# Designing a nanobody against a gammaproteobacterial regulatory protein

A leucine in one of the target's loops meets a cluster of aromatic and aliphatic side chains on the starting nanobody. The target is a regulatory protein from Gammaproteobacteria, or possibly one domain of it. None of these binders has been made or tested, so all structures and binding effects are computed.

Target sequence: MRKELINSTNVPAAVGAYSHGTAYENLIFTSGQLPVNRDTGHVVAGNISEQSKQSLENLKSVIEAGGGNMETVLKTTCYLANIEDFAEFNTIYSEMFGKDFPARSCFAVEDLPLGVLVEVEAIAHKA

Starting binder: QVQLQESGGGLVQPGGSLRLSCAASGFAFSEYNMYWVRQAPEKGLEWVSTINAEKDETYYKDSVKGRFTVSRDNAKNTLYLQMNSLKPEDAAQYYCATIDGGYRSSYYRGQGTQVTVSS

Computed backbone of the complex, before any changes:
């Protein structure tokens, strides 16, 4: 009855708690996904729409590496640097999920790592 | 234990230059992308620059492009930010940072160094 470790890139084997995601039985848990290109380390420059797309693409990659897909997402938690960005974020979010949206919490925080505009995490199940 | 310690901040006049340093220890510095971020009083944290682990790719926020140069010395575990043509809007606490997605997965940031630009 051990949790699985999920890494969407082939990083060195992490012992325990610091993965892009974890899984237990049919549940998948992701870490917060920043709008960072994982190959270059570059923070996506630009507006909330571009950062939202990158963050959600990173999220999708971790979920898929865990055996799920965007349709199996149960819950998202979405962190914004500015609450005024919600409408633009929500446009990208709606496009990425399509329909049958997961439960969601979305709110502003004081700071996000690296000064990014958005971070998203999710709970999903395996397909 | 990951440690990042920034230095080189100070008071300069508009148009002046400063060179920031970040001494890193407790991780394999040469394997990680490194970042400069800044925070002005009563403002949010702002990304400034990235240098990847291979040292051949650098990225800058548009407002500092052409004025700031990020570099690293992997033999000395040190990250640098050369800041030229400083403007009042560059005044901030500057931090070096990294995201460790590997064996020490976490976001790490130093204590910062203050840059003040005033006439």
């Amino acid at each position: 009855m051990r949790k699985e470790l999920i890494n969407s890139t082939n990083v060195p084997a992490a012992v325990g708690a610091y993965s892009h995601g974890t899984a237990y039985e049919n549940l998948i848990f992701t870490s917060g996904q920043l709008p960072v290109n994982r190959d270059t380390g570059h923070v996506v420059a630009g507006n909330i729409s571009e950062q939202s797309k990158q963050s959600l693409e990173n999220l999708k990659s971790v979920i898929e590496a865990g055996g799920g897909n965007m349709e199996t997402v149960l819950k998202t938690t979405c962190y914004l640097a500015n609450i005024e960005d919600f409408a633009e974020f929500n446009t990208i979010y709606s496009e990425m999920f399509g329909k049958d949206f997961p439960a969601r919490s979305c709110f502003a925080v004081e700071d996000l790592p690296l000064g990014v505009l958005v971070e998203v995490e999710a709970i999903a199940h395996k397909a | 234990q990951v440690q990042l310690q920034e230095s080189g901040g100070g008071l300069v006049q508009p148009g002046g230059s400063l060179r920031l340093s970040c001494a890193a220890s407790g991780f394999a510095f040469s394997e990680y992308n490194m970042y400069w971020v800044r925070q002005a009083p009563e403002k949010g944290l702002e990304w400034v620059s990235t240098i990847n682990a291979e040292k051949d790719e650098t990225y800058y926020k548009d407002s500092v492009k052409g004025r700031f140069t990020v570099s690293r010395d992997n033999a000395k575990n040190t990250l640098y930010l050369q800041m030229n043509s400083l403007k009042p809007e560059d005044a901030a606490q500057y931090y070096c940072a990294t995201i460790d997605g590997g064996y020490r997965s976490s976001y790490y940031r130093g204590q910062g160094t203050q840059v003040t630009v005033s006439s």

Numbering is sequential along each chain and follows no antibody scheme. The leucine is target Leu114, contacted by binder Tyr35, Val37, Ile99 and Tyr107. On another loop, target Gly41 forms a backbone hydrogen bond with binder Tyr35, while target His42 rests against binder Trp47 and Tyr59. All substitutions are in the binder. Each variant is built from and compared with the working design, the best one so far.

1. Is predicted binding worse or better with N33E, S105I and Y107F? Far worse. Binder Tyr107 originally lies against target Pro113 and Leu114, while binder Asn33 and Ser105 make only glancing contacts. The variant cannot be placed reliably on the target, so the damage cannot be traced to one substitution.

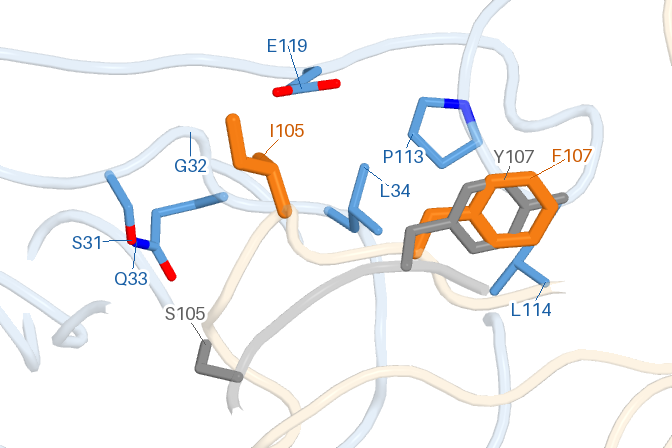
Y107F and S105I near target Leu34, Pro113 and Leu114, with old side chains gray, new ones orange and target residues blue. Throughout, dashed lines are the polar contacts of just the one model drawn; some don't hold up in repeat predictions, and the text doesn't count them.

2. Is the variant with I99V and G102F likely to gain or lose affinity? It is predicted to lose affinity, and its position on the target is uncertain. Shortening binder Ile99 may loosen its hold on target Leu114, or replacing binder Gly102 may restrict the CDR3 loop.

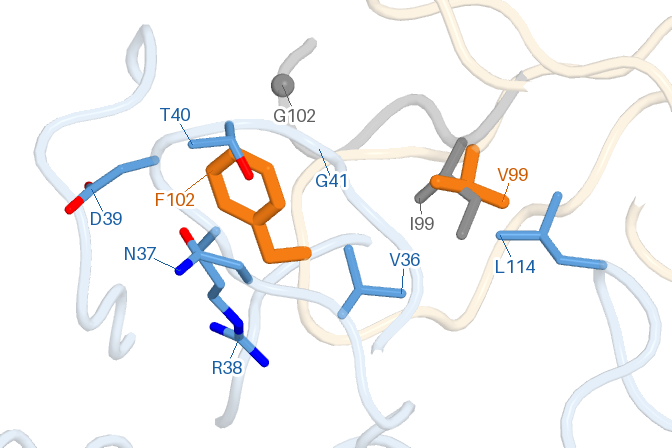
G102F and I99V laid onto the earlier pose, near target Val36, Arg38 and Leu114.

3. Would N52L, G102F and S105V leave binding unaffected? No, predicted binding drops. The binder shifts, bringing its Leu52 against target Thr40, its Phe102 against target Val11, Pro12 and Gly41, and its Tyr32 against target Val15. Binder Val105 only skims the surface. These added contacts do not explain the loss.

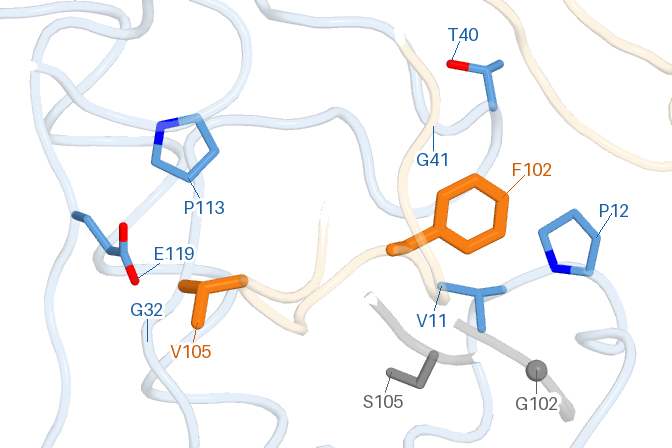
G102F and S105V near target Val11, Pro12 and Pro113, with the old binder laid onto the new pose.

4. Would Y59T and S105R help or hurt the interaction? They are predicted to help. Binder Tyr59 rests on target Thr40 and His42; in the shifted pose, the smaller threonine stays against His42 and hydrogen-bonds to it. Binder Arg105 only grazes the target. The new bond may contribute, though neither substitution is isolated. Both enter the working design.

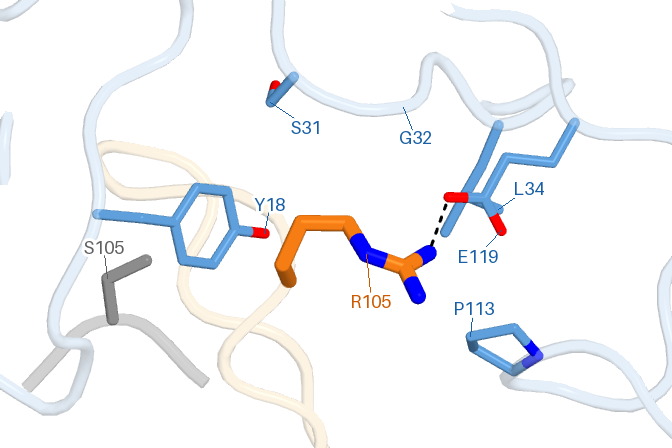
S105R near target Tyr18, Leu34 and Pro113, with the old binder laid onto the new pose.

5. Is modelled binding worse or better with N33E and N52S? Far worse, with no dependable pose. In the working design, binder Asn52 hydrogen-bonds to the backbone of target Thr40 and touches target His42. Both variants carrying N33E fare very poorly, suggesting that a carboxylate is unwelcome beside target Thr40 and Gly41.

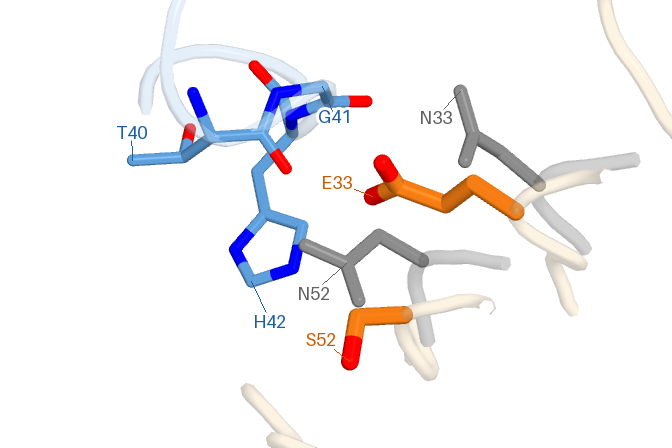
N33E and N52S beside target Thr40, Gly41 and His42.

6. Are Y103G and R105S likely to raise or lower affinity? Neither; predicted affinity holds. Removing the ring of binder Tyr103 gives up its contact with target Tyr18, but binder Ser106 moves against that residue and may compensate. The light contacts of binder Arg105 appear dispensable. The working design stays.

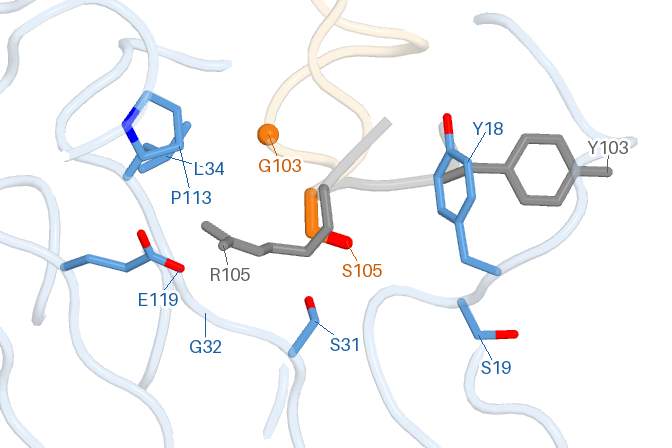
R105S and Y103G near target Tyr18, Gly32 and Leu34.

7. Is it true that G102V and S106V would leave binding unaffected? Yes, the prediction is essentially unchanged. Binder position 102 goes from brushing target Tyr18 to lying against target Val36, Arg38 and Asn58, and binder Tyr103 reaches target His20. Binder Val106 finds no lasting partner. The extra contact brings no net benefit, and neither substitution is kept.

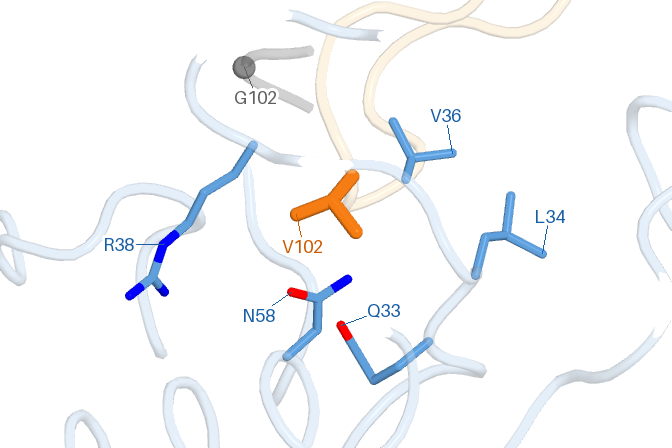
G102V near target Val36, Arg38 and Asn58, with the old binder laid onto the new pose.

8. Would N52S and R105S help or hurt? They are expected to hurt. Binder Ser52 loses asparagine's hydrogen bond to target Thr40 and most of its contact with target His42, while binder Ser105 falls out of touch. Since variant 6 tolerates R105S, the shorter side chain at 52 is the likelier cause.

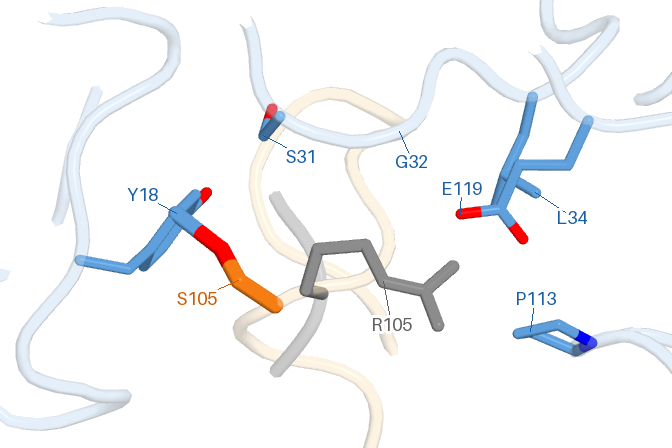
R105S near target Tyr18, Gly32, Leu34 and Pro113.

9. Is computed binding worse or better with A28Y and N52S? Worse. Binder position 28 has no stable contact before or after, and binder Ser52 again only grazes target Thr40 and His42. This strengthens the inference that serine is too short to engage this loop well.

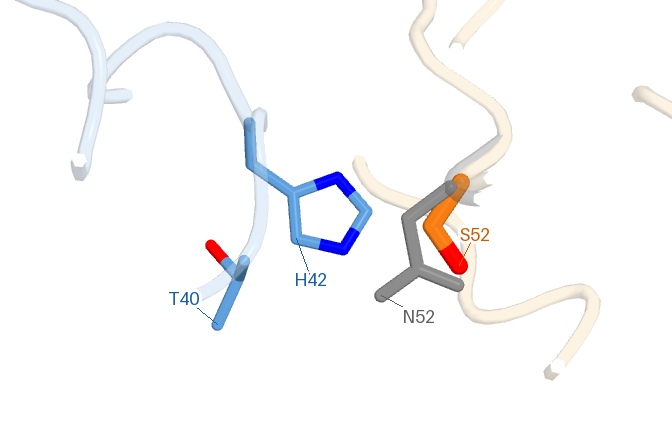
N52S beside target Thr40 and His42.

10. Is the variant with T50Y and N52P likely to gain or lose affinity? A large loss is predicted, and no convincing pose emerges. Binder Thr50 and Asn52 both adjoin target His42 in the working design. Tyrosine may crowd that space, while proline lacks asparagine's hydrogen-bonding amide and may distort CDR2.

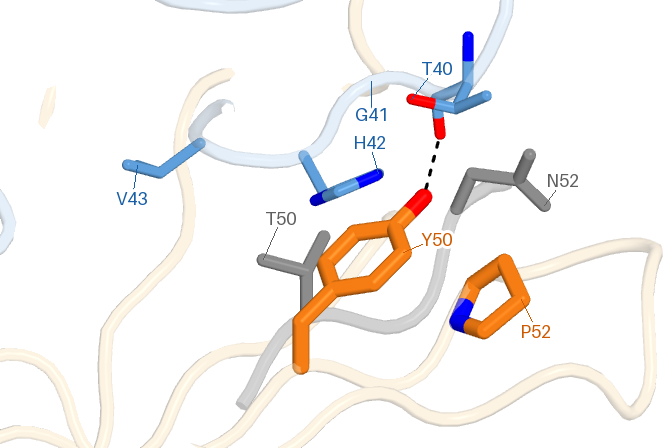
T50Y and N52P beside target Thr40, His42 and Val43.

11. Would Y35K, T50V and R105E leave binding unaffected? No, predicted binding drops steeply, leaving the pose unresolved. Binder Tyr35 normally bridges two target loops, bonding to the Gly41 backbone and resting on Val43 and Leu114. A flexible, charged lysine probably fills that role poorly, though the other substitutions may share the blame.

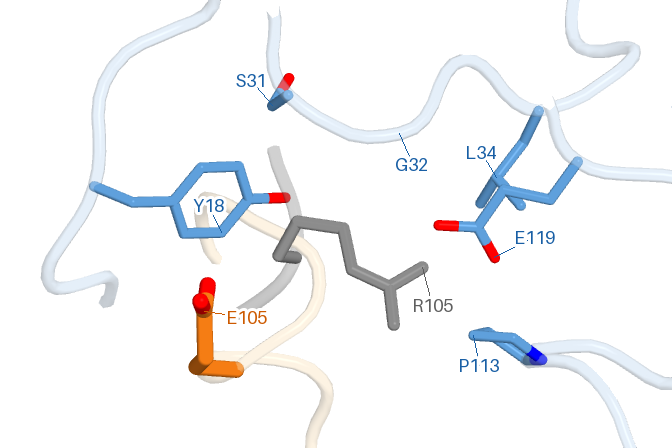
R105E laid onto the earlier pose, near target Tyr18, Pro113 and Glu119.

12. Would Y32H and G101K help or hurt? Neither, according to the prediction. These binder positions make no persistent contact with the target before or after, which probably explains their tolerance. The working design is unchanged.

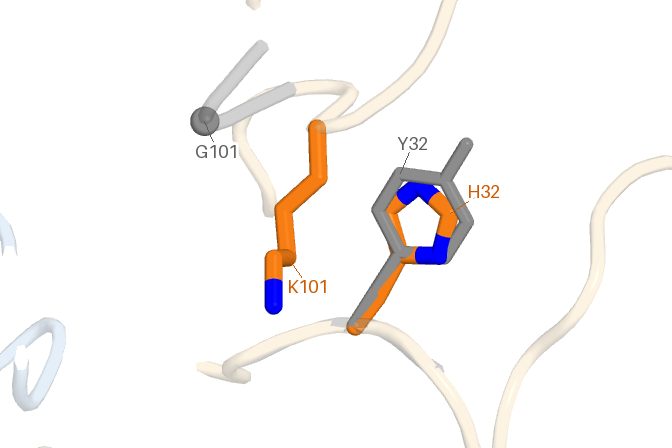
G101K and Y32H, with the old binder laid onto the new pose and no target residue close enough to draw.

13. Is predicted binding worse or better with E31I, T59I and D100Y? Far worse. Isoleucine cannot make the hydrogen bond from binder Thr59 to target His42, and tyrosine adds bulk where binder Asp100 meets target Val15. Binder Glu31 has no regular contact to lose. Without a trustworthy pose, the cause stays open.

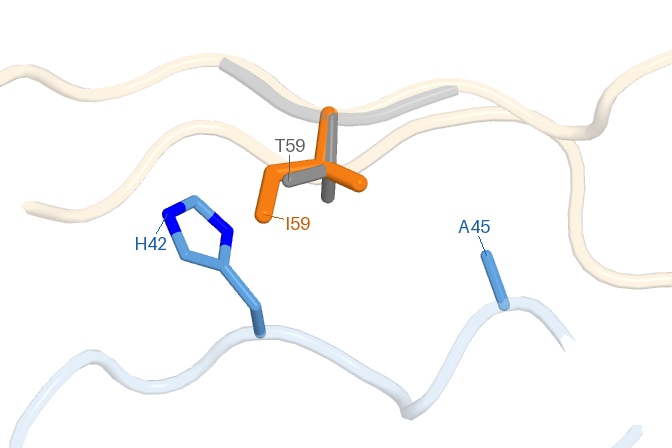
T59I laid onto the earlier pose, near target His42 and Ala45.

14. Are N33H, T59Y and R104Y likely to raise or lower affinity? Neither; affinity is expected to hold. Hydrogen bonds from binder positions 52 and 59 disappear, as does the contact of binder Thr50 with target His42. Closer packing may compensate: binder His33 settles on target Thr40 and Gly41, and binder Tyr59 on target Thr40 and His42. Binder position 104 stays out of contact. Nothing is carried forward.

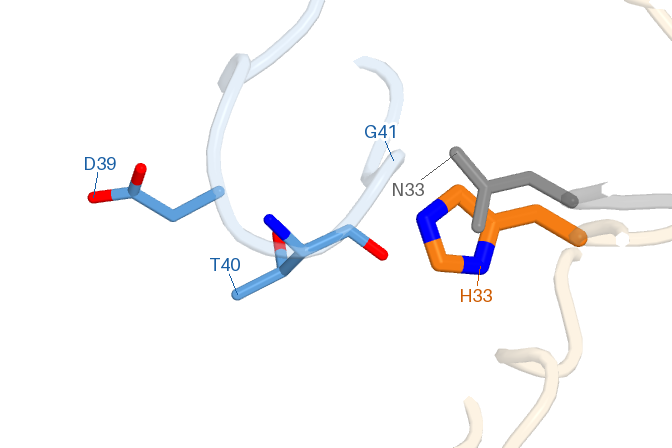
N33H beside target Asp39, Thr40 and Gly41.

15. Is it true that T59L, Y103R and R105Y would leave binding unaffected? No, modelled binding falls sharply, and the binder has no clear placement. As in variant 13, a purely aliphatic side chain at binder position 59 cannot hydrogen-bond to target His42. Replacing binder Tyr103 and Arg105 near target Tyr18 may also matter.

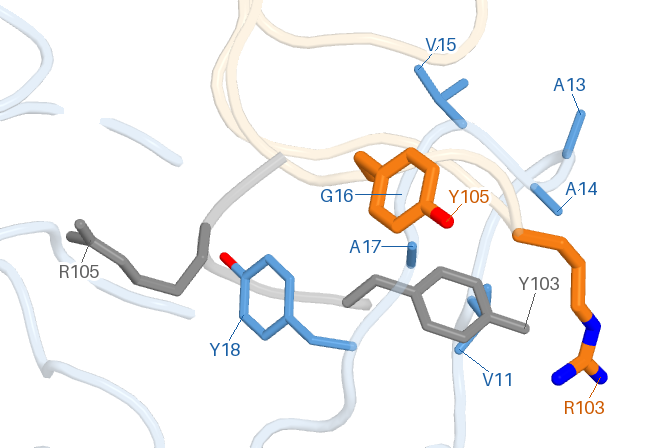
R105Y and Y103R laid onto the earlier pose, near target Val11, Val15 and Tyr18.

16. Would T50D, E57S and R105S help or hurt? They are predicted to help. Where threonine simply rests on target His42, binder Asp50 also hydrogen-bonds to it and to the backbone of target Val43. Binder Ser57 bonds to the same histidine, which glutamate only brushes. An imidazole ring can both donate and accept hydrogen bonds, so these short polar groups plausibly outweigh the lost bond from binder Asn52 to target Thr40. Binder Ser105 makes no lasting contact. All three substitutions join the working design.

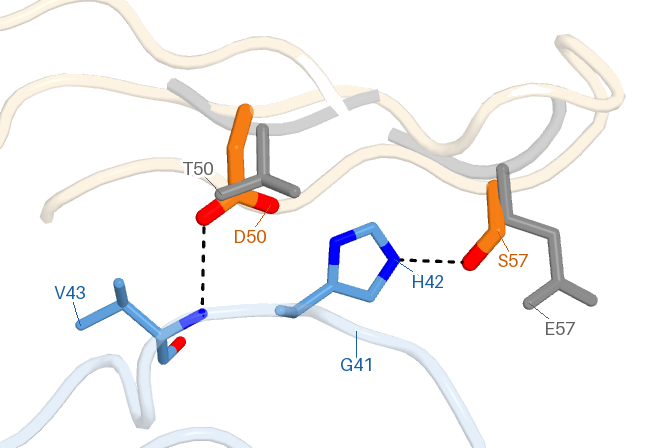
T50D and E57S beside target Gly41, His42 and Val43.

17. Is computed binding worse or better with D56G and I99L? Better. Binder Leu99 lies against target Leu114, as isoleucine does, and binder position 56 remains out of contact. The pose shifts: binder Asn52 regains its bond to target Thr40, while binder Ser57 packs less closely against target His42. Leucine's shape or glycine's flexibility could be responsible. Both are kept.

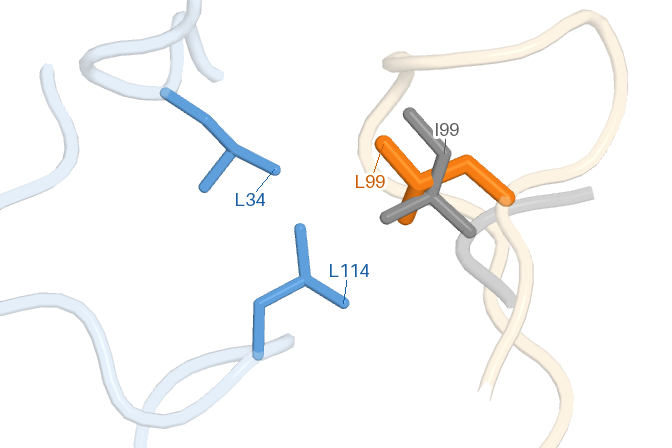
I99L beside target Leu34 and Leu114.

Variant 17 is the best design overall. It carries T50D, D56G, E57S, Y59T and I99L, with position 105 back to serine. It is predicted to bind far better than the start, with moderate confidence in the modelled interface.

Final binder: QVQLQESGGGLVQPGGSLRLSCAASGFAFSEYNMYWVRQAPEKGLEWVSDINAEKGSTTYKDSVKGRFTVSRDNAKNTLYLQMNSLKPEDAAQYYCATLDGGYRSSYYRGQGTQVTVSS

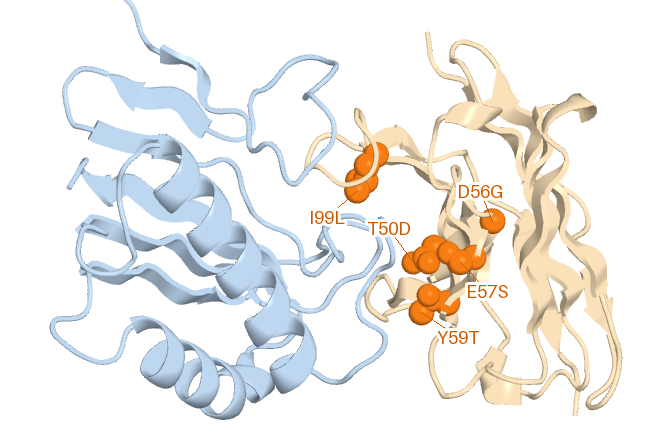
The final complex, with the target pale blue, the binder pale orange and side chains that differ from the start as orange spheres.

What does this target want from a binder? Around target His42, the predictions favor short polar side chains. Binder Asp50, Ser57 and Thr59 hydrogen-bond to the histidine, while binder Asn52, Tyr35 and Asp50 engage the backbone of target Thr40, Gly41 and Val43, respectively.

Around target Leu114, they favor aromatic and aliphatic cover from binder Tyr35, Val37, Leu99 and Tyr107, with binder framework residues Leu45 and Trp47 holding the neighboring surface. The CDR3 stretch facing target Tyr18 tolerates some changes, but extra hydrophobic contact there brings no predicted gain.

The predictions argue against serine at binder position 52. They also disfavor variants carrying Glu33, Lys35, Phe102, Tyr50 with Pro52, or an aliphatic residue at 59, although each of these appears only alongside other substitutions.